The binder covers a surface of the bacterial bifunctional protein PyrR made of one exposed helix face, the strands beside it and the end of a neighbouring helix. All structures and binding outcomes here come from a structure prediction model, and none has been measured in an assay.

Target sequence: MEMEKRTPVLDGQGINTVLIRLAREIIQRHTNLEPLVIIGVHTRGVHLARRLADTIAEINGRAIPTGDIDITLYRDDWTKIGYSPVVQSTQIGFPIDDKTVILVDDVLFTGRTTRAALDALTDFGRPAKVELAVLVDREGMRELPIQADYVGMFVKTDKAEMVNVLLSETDGEDAVVVNTP

Starting binder, 70 residues: HEETFEELKKEIEEAIKEFEKSGDYEEGMKKFDENLDKLLELINEGKLSPEERKELFSLLAKFFEVIRNH

The binder meets the target with its second and third helices. Its Phe32, Leu36, Phe57 and Leu60 gather around target Thr17, while its Asp37 and Arg68 form salt bridges with target Arg21 and Glu58, respectively. Every mutation is made in the binder, on the running best.

## Variant 1

Ile12 to Leu, Glu26 to Asp and Leu40 to Gln are together predicted to impair binding severely. Of the original residues, only Leu40 has steady contacts, with target Val18 and Met153. A polar amide probably suits that hydrophobic patch poorly, although the variant cannot be placed reliably on the target.

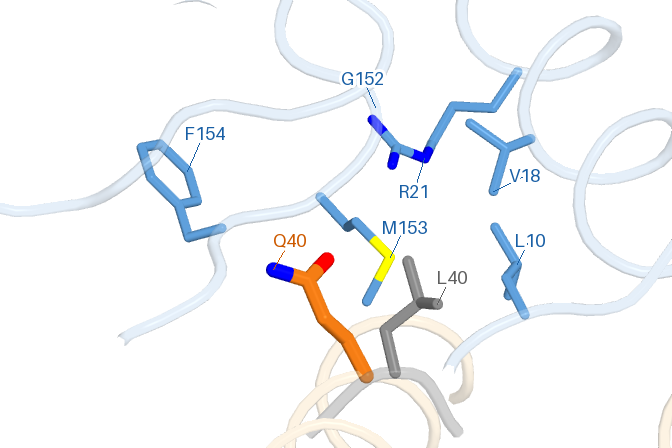
Leu40 to Gln, overlaid on the earlier pose near target Val18 and Met153, with the old side chain gray, the new one orange and target residues blue. Here and below, any dashes link polar atoms that lie close in one sampled model; the description keeps to bonds found in a majority of the models.

## Variant 2

With Phe32 to Tyr and Asp33 to Tyr, the design is far inferior by the score. Phe32 rests against target Thr17 and Ile20, while Asp33 grazes target Arg21. No dependable pose emerges afterwards, perhaps because the tyrosines bury a hydroxyl or crowd the target helix.

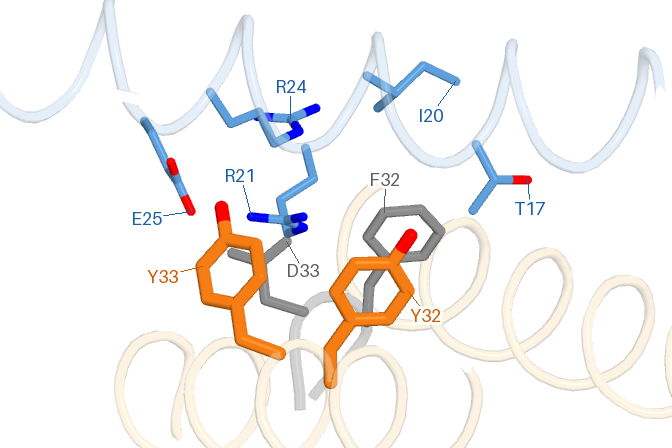
Phe32 to Tyr and Asp33 to Tyr beside target Thr17, Ile20 and Arg21.

## Variant 3

Met29 to Phe, Arg53 to Met, Phe64 to Tyr and Arg68 to Lys are predicted to improve binding greatly, and all are carried forward. Position 53 trades a hydrogen bond to the backbone of target Pro8 for packing against target Pro8 and Val9, which plausibly suits this nonpolar strand.

Phe29 keeps the contact with target Arg24, Lys68 keeps the salt bridge, and Tyr64 stays on target Ile20 but leaves Ile59. Elsewhere, Asp33 gains a backbone hydrogen bond with target Arg21, while Leu40 loses target Val18 and Phe57 loses target Thr17. No single mutation can be credited.

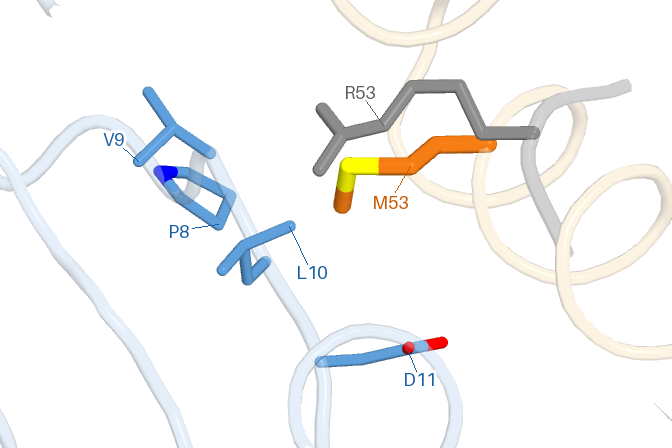
Arg53 to Met beside target Pro8 and Val9.

## Variant 4

Gly28 to Ala with Val66 to Lys is inferior to the running best by the score. Neither position engages the target steadily, before or after, so the contacts do not explain the decline.

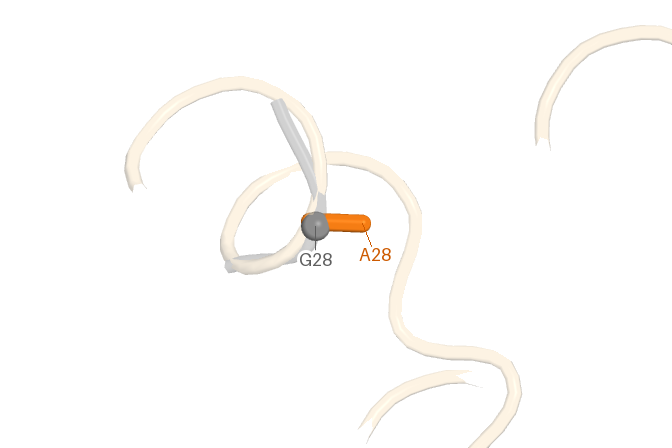
Gly28 to Ala, with no target residue near enough to draw.

## Variant 5

Mutating Leu36 to Ser and Met53 to Leu is predicted to impair binding sharply. Leu36 lies against target Thr17 and Arg21, and Met53 against target Pro8 and Val9, but the variant's placement is uncertain. Small, polar serine may leave a gap in the middle of the interface, though its effect is not isolated.

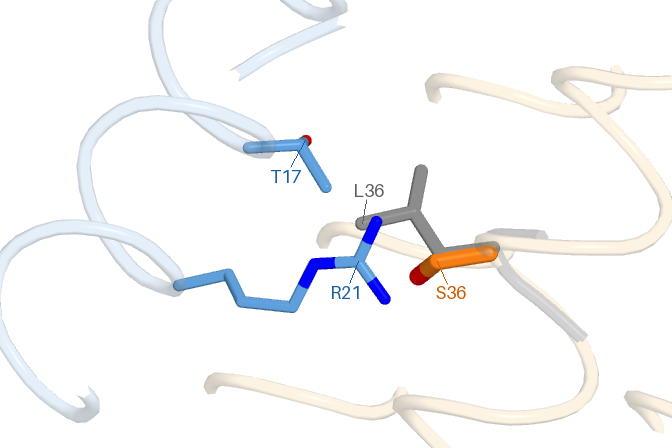
Leu36 to Ser, overlaid on the earlier pose near target Thr17 and Arg21.

## Variant 6

Phe32 to Ile and Lys54 to Arg give a much inferior design by the score. In the running best, Phe32 sits on target Thr17 and Lys54 only brushes target Asp11. The variant has no reliable pose, possibly because branched isoleucine cannot fill the space of the flat ring.

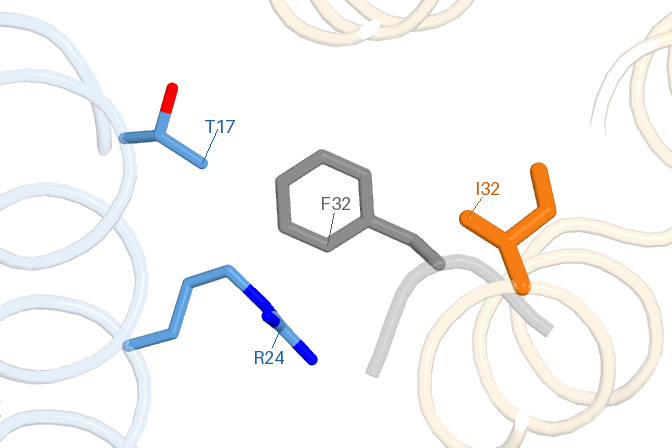
Phe32 to Ile, overlaid on the earlier pose near target Thr17 and Arg24.

## Variant 7

Ser58 to Ala and Phe63 to Leu are predicted to improve binding, and both join the running best. Position 58 still just grazes target Gln13, and position 63 still lacks a steady contact. However, Phe32 now reaches target Ile20, and Phe57 and Leu60 settle on target Thr17. The benefit may be indirect, with helix-favoring alanine and smaller leucine adjusting how the third helix sits.

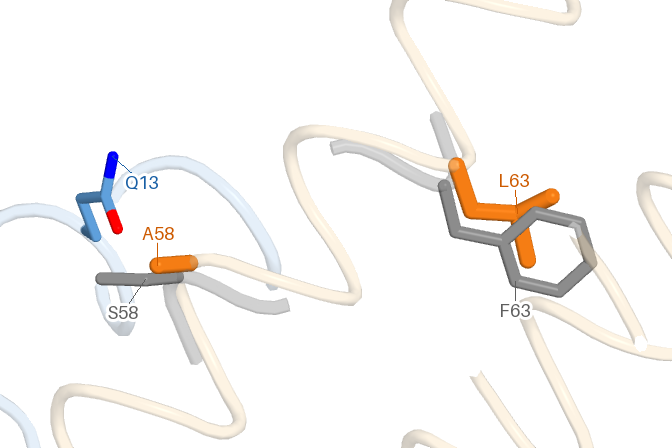
Ser58 to Ala and Phe63 to Leu, with target Gln13.

## Variant 8

The combination of Leu36 to Phe, Leu40 to Lys, Leu60 to Tyr and Ala61 to Ser is far inferior by the score. Phe36 adds target Val18 to its contacts, and Ser61 stays on target Gln13. Lys40 gives up target Met153 for a hydrogen bond to the backbone of target Val151, while Tyr60 scarcely reaches target Thr17.

Asp33 exchanges its backbone hydrogen bond with target Arg21 for a salt bridge, Ile43 loses target Val9, and Asn44 loses its hydrogen bond to the backbone of target Phe154. The new contacts apparently fail to repay these losses.

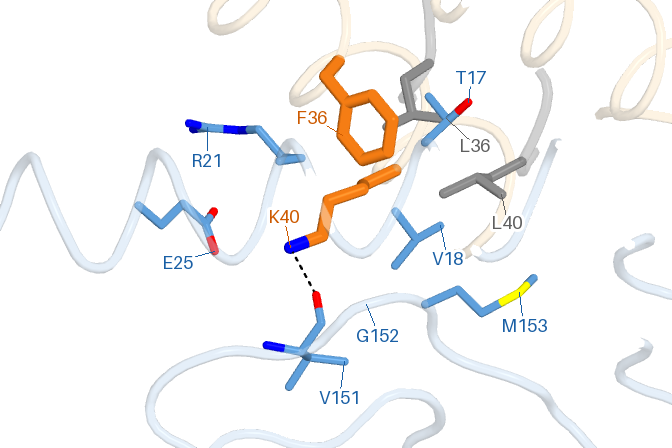
Leu36 to Phe and Leu40 to Lys near target Thr17, Val18, Val151 and Met153.

## Variant 9

Phe32 to Asn plus Ile43 to Val is predicted to impair binding heavily. Val43 keeps the contacts with target Val9 and Met153, but Asn32 loses target Thr17 and Ile20. The binder shifts, and Phe57 also leaves target Thr17. This suggests that a short polar side chain cannot hold the site as the ring does.

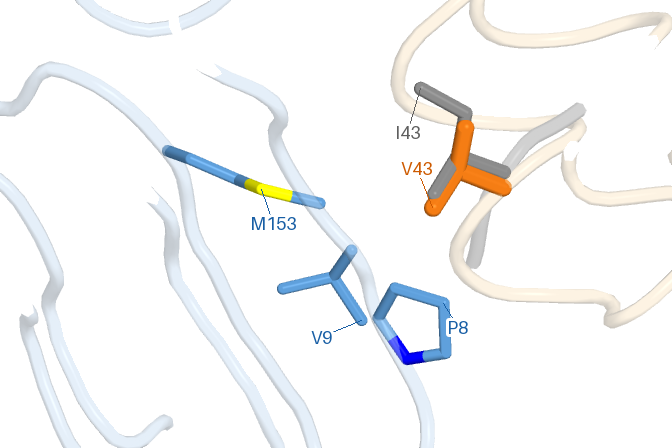
Ile43 to Val beside target Pro8, Val9 and Met153.

## Variant 10

Phe29 to Met, Lys31 to Glu, Leu40 to Lys and Ala58 to Ser leave the design greatly inferior by the score. The binder moves, and no mutated position holds a steady contact: position 29 loses target Arg24, and position 40 loses target Met153. A charge facing that methionine is a plausible cause, but two earlier mutations are also reversed.

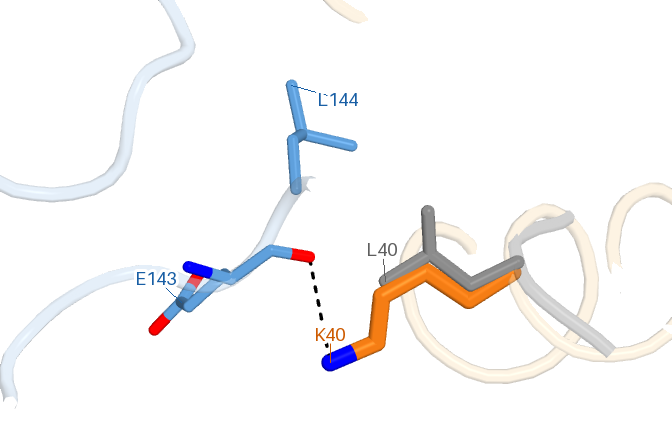
Leu40 to Lys near target Glu143 and Leu144, with the old binder overlaid on the new pose.

## Variant 11

Together, Phe32 to Asn and Phe57 to Lys are predicted to impair binding greatly. Phe32 covers target Thr17 and Ile20, and Phe57 spans target Leu10, Gln13, Gly14 and Thr17, where the glycine leaves room for a ring. Losing both hydrophobic anchors probably explains why no convincing pose remains.

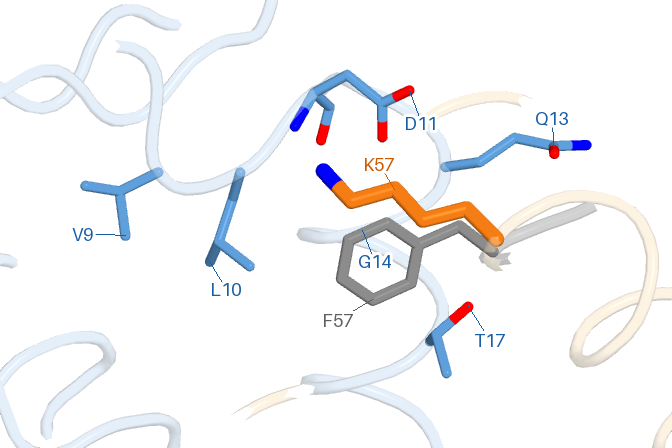
Phe57 to Lys, overlaid on the earlier pose near target Leu10, Gln13, Gly14 and Thr17.

## Variant 12

With Leu36 to Phe, Leu40 to Ile and Lys68 to Glu, the variant is far inferior by the score. Its placement is unresolved, but Glu68 would turn the salt bridge with target Glu58 into a meeting of like charges. The reshaped side chains at 36 and 40 may also fit target Thr17, Arg21 and Met153 less well.

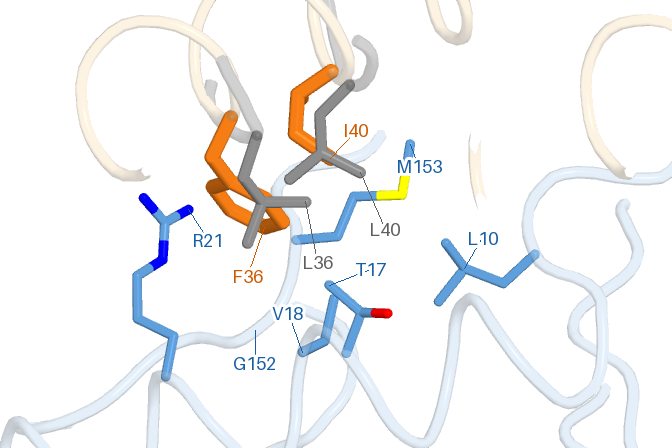
Leu36 to Phe and Leu40 to Ile, overlaid on the earlier pose near target Thr17, Arg21 and Met153.

## Variant 13

Glu3 to Pro, Leu8 to Ala and Ser49 to Thr make a design superior by the score, which becomes the running best. The first two sit in the first helix and the third in a loop. None touches the target steadily in either design, so the contacts leave the gain unexplained.

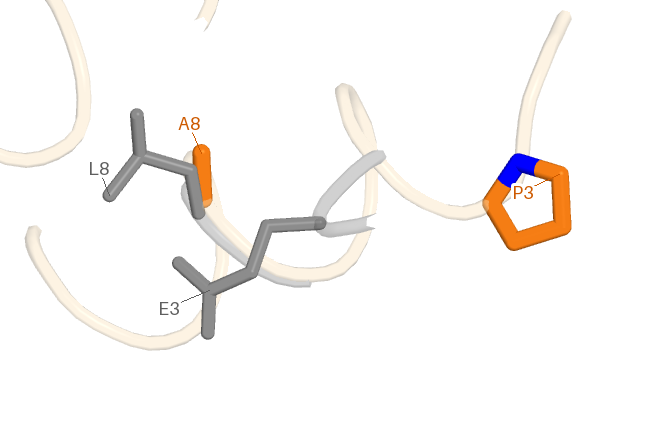
Glu3 to Pro and Leu8 to Ala, with the old binder overlaid on the new pose and no target residue nearby.

## Variant 14

Changing Asp33 to Tyr and Asn44 to Met is predicted to impair binding severely. Asp33 has a backbone hydrogen bond with target Arg21 and a salt bridge with target Arg24, while Asn44 bonds to the backbone of target Phe154. Tyrosine lacks the charge and methionine the amide, which may be why the variant finds no trustworthy pose.

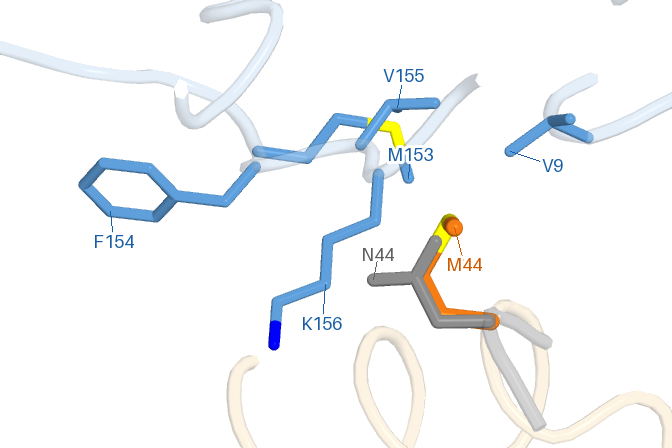
Asn44 to Met beside target Met153, Phe154 and Val155.

## Variant 15

Asp33 to Glu, Asp37 to Glu, Ile43 to Val and Lys54 to Tyr prove much inferior by the score. The salt bridges to target Arg24 and Arg21 survive, although Glu33 leans on the latter in place of the backbone hydrogen bond. Positions 43 and 54 keep their contacts, and Leu40 gains target Val18. These small differences do not readily explain so large a drop.

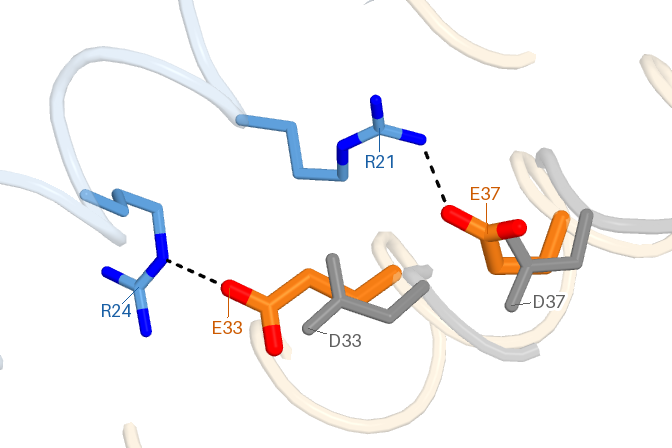
Asp33 to Glu and Asp37 to Glu beside target Arg21 and Arg24.

## Variant 16

Glu18 to Asp and Met53 to Ile leave predicted binding essentially unchanged, and the running best stays. Binder position 18 has no steady contact either way. Met53 rests on target Val9, whereas Ile53 only skims target Pro8 and Val9, suggesting that close packing at this edge is dispensable.

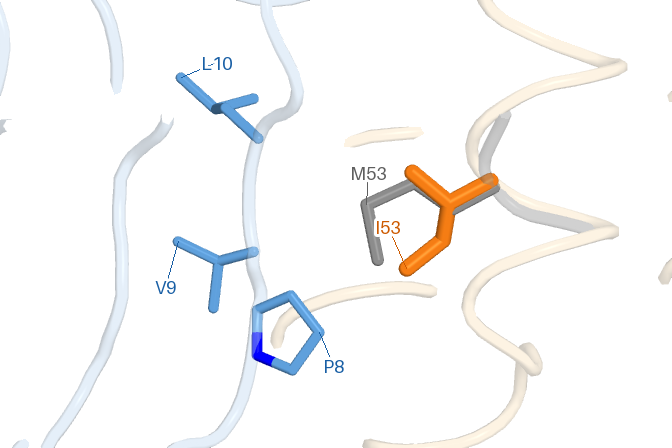
Met53 to Ile beside target Pro8, Val9 and Leu10.

## What the predictions favor

The overall best is variant 13, which also carries the mutations of variants 3 and 7 and is far superior to the start by the score. Its interface is predicted with confidence.

Final binder: HEPTFEEAKKEIEEAIKEFEKSGDYEEGFKKFDENLDKLLELINEGKLTPEEMKELFALLAKLYEVIKNH

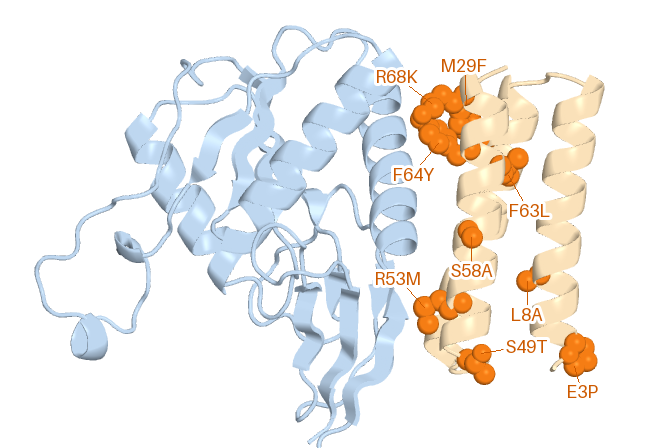
The final complex, with the target pale blue, the binder pale orange and side chains that differ from the start as orange spheres.

The predictions favor a hydrophobic centre, with binder Phe32, Leu36, Phe57 and Leu60 covering the target helix from Gln13 to Arg21. Beside it, nonpolar binder Leu40, Ile43 and Met53 cover target Met153 and Val9, while the binder's Phe29 and Tyr64 rings rest on target Arg24 and Ile20.

Around that centre they favor matched polar groups: binder Asp33 and Asp37 for target Arg24 and Arg21, a positive charge at binder position 68 for target Glu58, and binder Asn44 for the backbone of target Phe154.

Because mutations always come in groups, the cautions are inferences. The predictions disfavor replacing binder Phe32, Leu36 or Leu40, even with similar residues, as well as putting a charge at 57, enlarging Asp33 or reversing the charge at 68.